The target was a carrier domain-containing protein from Alphaproteobacteria.

Target sequence: MITEDKVISIVSAALEVDKNSININTKSSDILEWDSLGHLAILSKISEEIGDQYNESQELAASTSIKEILDCLNRCSNAFVKN

Starting binder sequence: SPGELEIANEAYDEAKRIASLKKAGHVDEAIRRAKKLKGIALFMLRKVKDPEILRIKSQSLSILDDVINN

Structure prediction before any mutation:
């Protein structure tokens, strides 16, 4: 399972903002750095740290909040199942 | 894939905004953003085979290289 803390860590690193300035309720409209470039940086960081399988998800690509990202990653995830 | 097309279109739109930012006089910021976006686009679209997505990627990179080098 992808945790709330993992998503917050990825997003804060991608946007280069203080981890403490974001939480599960944070939306892209709440943060100036979460513009189109910031959004692409988040998706790139997810692909790099978790896996490329999420690049195919239009729902993840269109996400606008921490909660949406978390929910999408966990709905789409086979990450804890070893193949 | 639909997700890769979305990423490519977003990168293209942002490349155009960065070029506009440079034309508006914000040169250092435009170059910084162009370099960041170039790295993201090259990474995220590295496995793409679809000719239409590759065309969008190429157009985006051309815009970004112009911002960075000219």
């Amino acid at each position: 399972m992808i945790t709330e803390d993992k998503v917050i860590s990825i997003v804060s690193a991608a946007l280069e903002v203080d981890k403490n300035s974001i939480n599960i309720n944070t939306k892209s409209s709440d943060i100036l750095e979460w513009d189109s470039l910031g959004h692409l940086a988040i998706l790139s960081k997810i692909s790099e740290e978790i896996g490329d399988q999420y690049n195919e998800s239009q729902e993840l690509a269109a996400s606008t909040s921490i909660k949406e990202i978390l929910d999408c990653l966990n709905r789409c995830s086979n990450a804890f199942v070893k193949n | 894939s639909p997700g890769e097309l979305e990423i490519a279109n977003e990168a293209y739109d942002e490349a155009k905004r960065i070029a506009s930012l440079k034309k508006a006089g914000h040169v250092d910021e435009a170059i910084r953003r162009a370099k960041k976006l170039k790295g993201i686009a090259l990474f995220m679209l590295r496995k793409v085979k679809d000719p239409e997505i590759l065309r969008i990627k190429s157009q985006s990179l051309s815009i970004l290289d112009d911002v960075i080098n000219n």

Every effect described here came from comparing predicted complexes, so structures and outcomes alike were computed rather than measured.

The first step made two substitutions in the binder: P2S in the N-terminal loop and A11M in helix 1. P2 had only grazed target Q58, and A11 had scarcely reached target L40. The pair came out ahead in the prediction and became the parent, the design on which further substitutions were made. S2 stayed at the fringe, near target E56 and Q58, while M11 settled against target L40. Covering that leucine with a longer hydrophobic side chain was a plausible benefit, though neither substitution was tested alone.

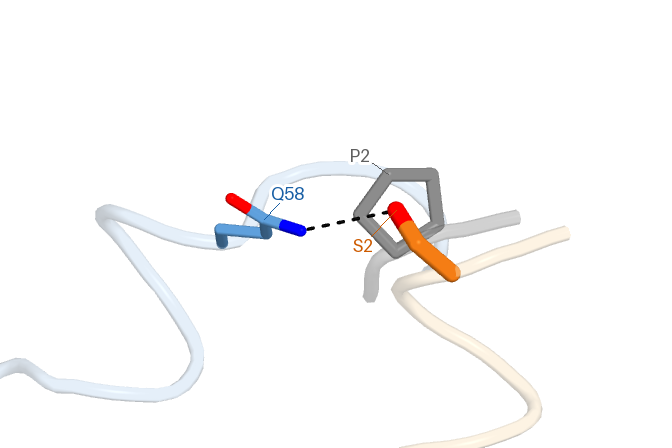
P2S is shown near target Q58, with the old side chain in gray, the new one in orange and the target residue in blue. These views use one predicted model apiece and draw its polar contacts as dashes; only those that persist from model to model count as bonds in the text.

Next came K36Y in helix 2. The lysine had formed a salt bridge with target E16, hydrogen-bonded to the backbone of target A14 and leaned on target L37. This variant ranked lower than the parent. Y36 lay against target L37 and A41 but made neither polar interaction, which suggested that nonpolar contact was a poor exchange for a well-placed positive charge.

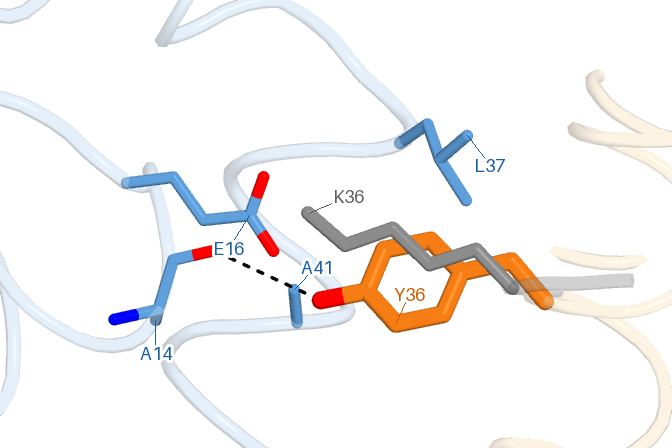
K36Y is shown with target A14, E16, L37 and A41.

S1L replaced the binder's N-terminal serine, which had been hydrogen-bonded to target E56. The substitution was computed to be unfavorable and was dropped. L1 only brushed E56, although binder I7 gained contact with target L43. A hydrophobic side chain probably had little to offer beside a carboxylate at the edge of the interface.

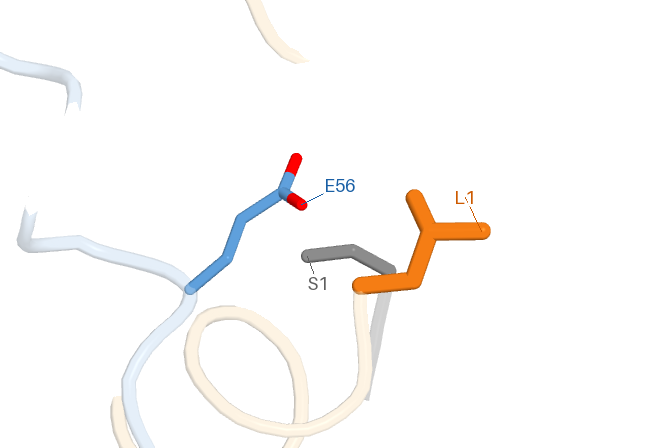
S1L is shown beside target E56.

The fourth step combined two loop substitutions, S1E and K47Y. In the parent, S1 had its hydrogen bond to target E56, and K47 had a salt bridge with target D52. The result was predicted to bind worse. E1 found no stable partner, and Y47 hardly reached D52. Both changes made the binder more negative near acidic target residues, so either could have been responsible.

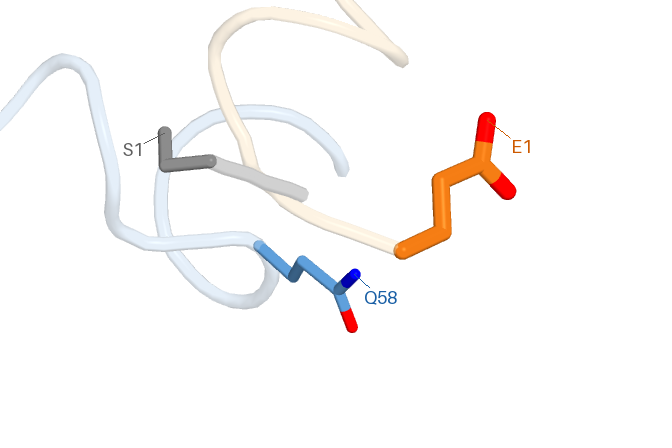
S1E is shown with target Q58, with the old binder superimposed on the new pose.

M44L altered a helix 2 residue that rested on target L43 and S44. The ranking was essentially unchanged, and the parent kept its methionine. L44 touched the same target residues, suggesting that either hydrophobic side chain could fill this space. The hydrogen bond from binder S1 to target E56 also disappeared, a hint that it was not essential.

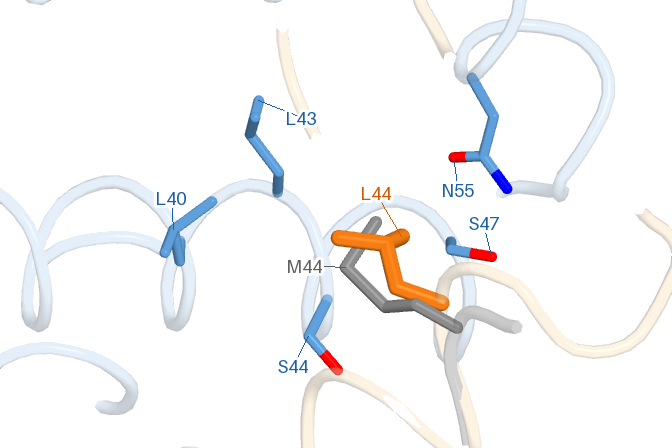
M44L is shown among target L40, L43, S44, S47 and N55.

The sixth step was R33L in helix 2, where arginine had paired with target D35 and lain against target L37. It came out behind in the prediction. L33 preserved the leucine contact but lost the salt bridge, and hydrogen bonds made by binder S1, R17 and K36 went too. The cost may have come from putting a wholly nonpolar group beside an aspartate, rather than from the missing charge alone.

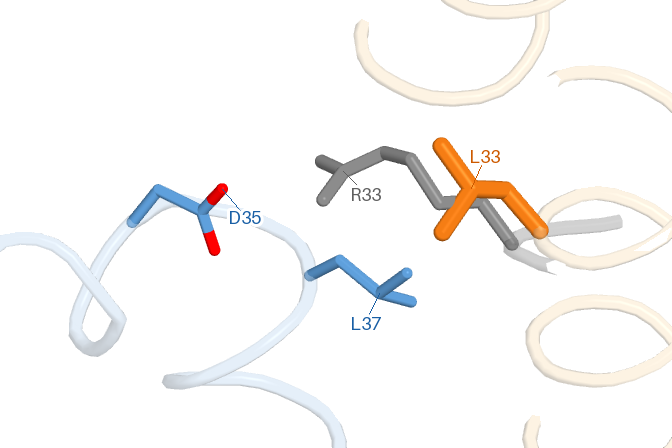
R33L is shown with target D35 and L37.

R46G removed a side chain in the loop after helix 2 that, like binder K47, had formed a salt bridge with target D52. The glycine variant ranked lower. G46 made no lasting contact, and gains by binder I7 and E10 did not compensate. The lost charge pair was a likely cause, although glycine could also have loosened the loop.

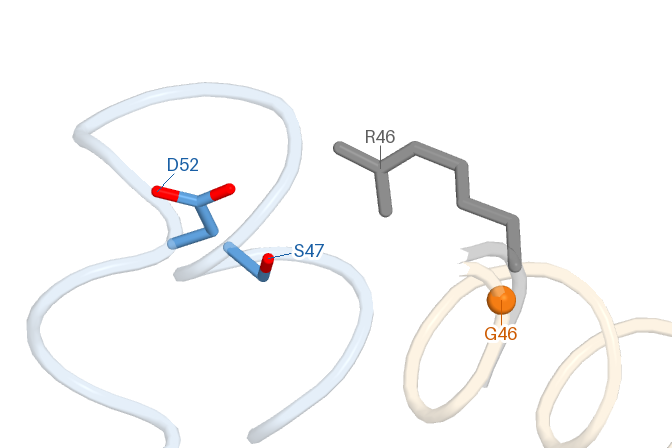
R46G is shown with target S47 and D52.

The eighth step changed helix 2 in two places, with R33D and M44S. R33 had engaged target D35 and L37, while M44 had covered target L43 and S44. This design was predicted to bind far worse than the parent. D33 still touched L37 but had no salt bridge, and the new serine only skimmed target S44 and N55. Reversing a charge near D35 and stripping away hydrophobic bulk were both plausible penalties, but their shares could not be separated.

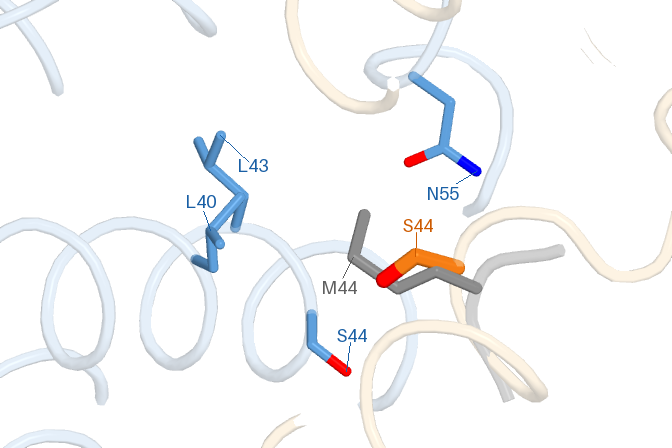
M44S is shown with target L40, L43, S44 and N55.

E4Y, near the start of helix 1, replaced a glutamate that had sat close to the similarly charged target E56. The substitution was computed to be favorable, and this design became the parent. Y4 lay against target N55 and E56 and formed hydrogen bonds with N55, including one between the backbones. Binder E6, I7 and E10 also gained contacts with target A61, L43 and S36, respectively. Tyrosine probably helped both by relieving repulsion and by supplying a broad ring that could sit among polar neighbors.

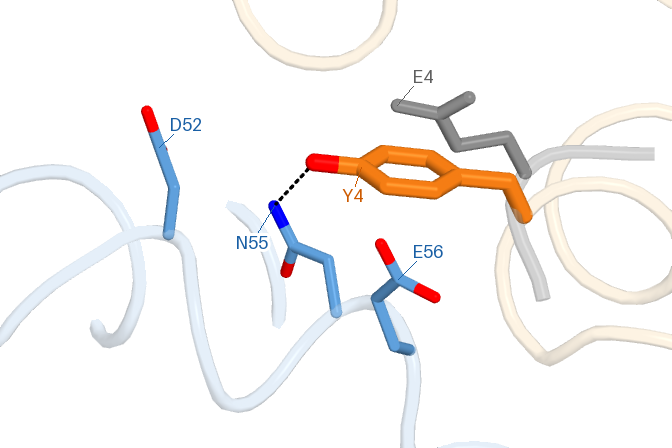
E4Y is shown with target D52, N55 and E56.

The tenth step, I7L, exchanged one isomer for another in helix 1, where isoleucine had pressed against target L43 and N55. Leucine ranked higher and was carried forward. Yet L7 made only light contact with target L40, L43 and N55. Binder K36 regained its hydrogen bond to target A14 and binder M44 reached target N55, while the backbone bond of Y4 and the recent gains of E6 and E10 vanished. The contacts did not clearly explain the improvement.

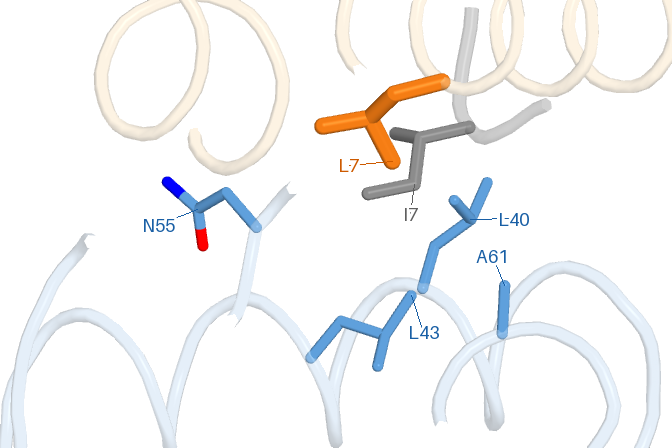
I7L is shown among target L40, L43, N55 and A61.

R33Q returned to the helix 2 arginine, which still bridged to target D35 and touched target L37. The variant came out about level with the parent and was not adopted. Q33 kept the leucine contact without the salt bridge, and binder E14 gained contact with target S36 and L40. Set beside R33L, this suggested that a long polar side chain could suffice here, although the two were tested on different parents.

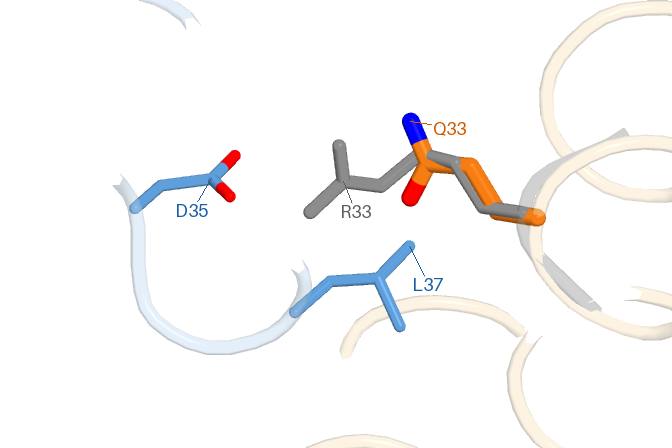
R33Q is shown with target D35 and L37.

In the twelfth step, R17K changed a helix 1 arginine that had only a glancing contact with target S36. Predicted binding was about the same, so arginine stayed. K17 was just as peripheral, and binder E14 picked up a hydrogen bond to S36. With the charge preserved and so little contact at stake, the choice of basic residue seemed to matter little.

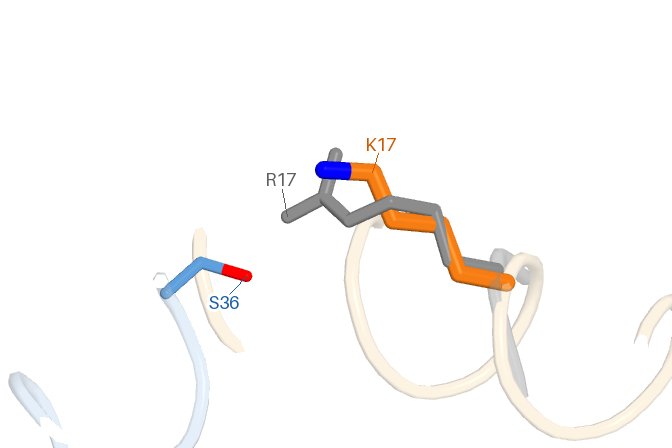
R17K is shown beside target S36.

Y4S and E14W were then made together in helix 1. Y4 had hydrogen-bonded to target N55 and rested on N55 and E56, while E14 had touched target L37. The pair came out far behind in the prediction. S4 formed hydrogen bonds with target E56, and W14 spread over target D35, S36 and L37, hydrogen-bonding to S36. However, binder positions 4 and 44 both lost contact with target N55. That loss, a poor fit for the bulky tryptophan, or both may have outweighed the new interactions.

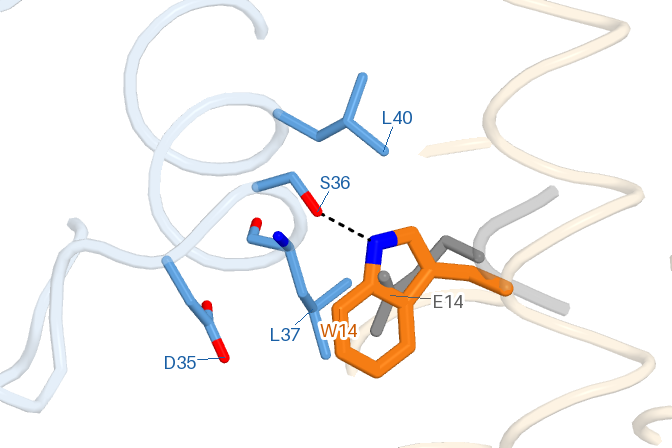
E14W is shown with target D35, S36, L37 and L40.

The fourteenth step paired L7W with R17L, also in helix 1. L7 had lightly touched target L40, L43 and N55, and R17 had grazed target S36. Together they were computed to be unfavorable. W7 made firmer contact with L43 and N55, L17 had no consistent partner, and binder M44 lost target N55. The large ring may have crowded its neighbors, or the charge at position 17 may have mattered despite its slight contact.

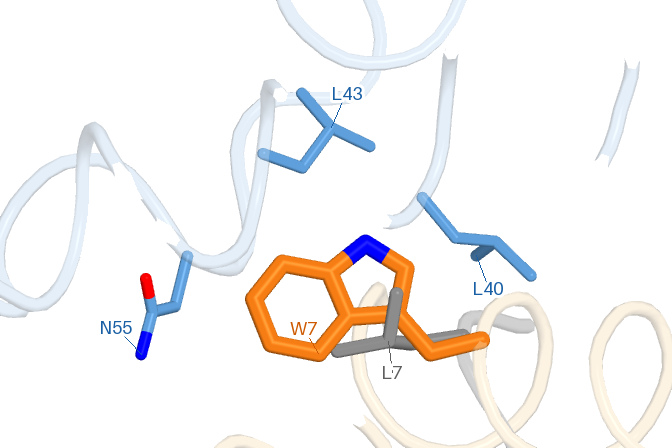
L7W is shown with target L40, L43 and N55.

E14K reversed the charge of the helix 1 glutamate that lay against target L37 and had been close to target D35 in the starting design. It ranked far lower than the parent. K14 touched target S36 instead of L37 and formed no salt bridge with D35. Binder M11 also lost its contact with target L40, which binder E10 now touched. Disturbed packing around these leucines was a possible explanation; a nearby acid was evidently not enough to make lysine suitable.

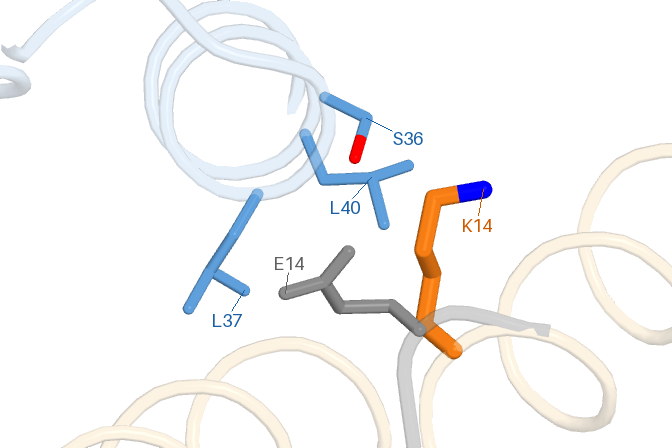
E14K is shown with target S36, L37 and L40.

The sixteenth step combined Y4E in helix 1 with L37I in helix 2. Y4 had engaged target N55 and E56, and the binder's L37 had met the target's own L37. The design was predicted to bind far worse. I37 maintained the leucine contact, but E4 again faced the negative charge of E56, and binder positions 4 and 44 no longer touched N55. The earlier gain from E4Y pointed to its reversal as a likely cause, though a cost from the β-branched isoleucine could not be excluded.

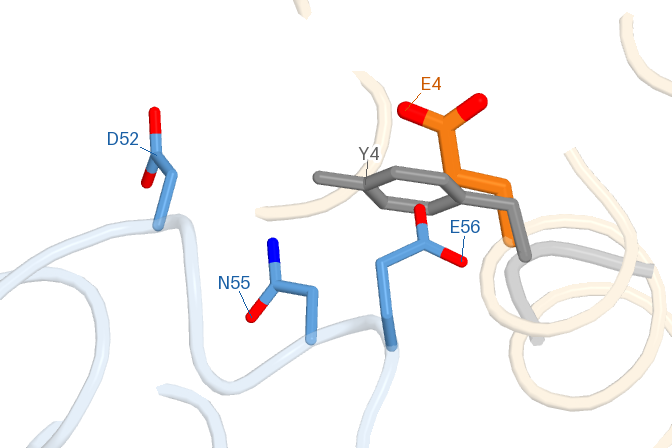
Y4E is shown with target D52, N55 and E56.

The best design overall was the parent established in the tenth step, carrying P2S, E4Y, I7L and A11M. It ranked far higher than the starting design, and its interface was predicted with confidence.

Final binder sequence: SSGYLELANEMYDEAKRIASLKKAGHVDEAIRRAKKLKGIALFMLRKVKDPEILRIKSQSLSILDDVINN

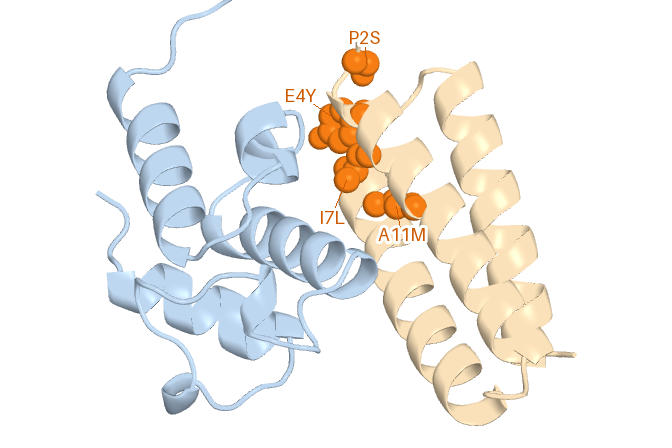
The final complex is shown with the target in pale blue, the binder in pale orange and the side chains that differ from the start as orange spheres.

Taken together, the predictions favored a binder with a hydrophobic center and matched polar edges. In the center, binder M11, L37, I40 and M44 covered target L37, L40, A41, L43 and S44, while binder F43 lay against target S47 and E48. I40 and F43 were never varied, and M11 arrived together with S2. Position 44 accepted methionine or leucine, and position 7 did better with leucine than isoleucine. At the edges, the favored residues were tyrosine at position 4 against target N55 and E56, lysine at 36 for target A14 and E16, and basic residues at 46 and 47 for target D52. Position 33 suited arginine or glutamine beside target D35, and position 14 was best left as glutamate.

The predictions argued against an acid at binder position 4, leucine at 1 or 33, lysine at 14, tyrosine at 36 and glycine at 46. Tryptophan at 7 or 14, aspartate at 33, serine at 4 or 44 and tyrosine at 47 appeared only in unfavorable pairs, so the case against each was less certain.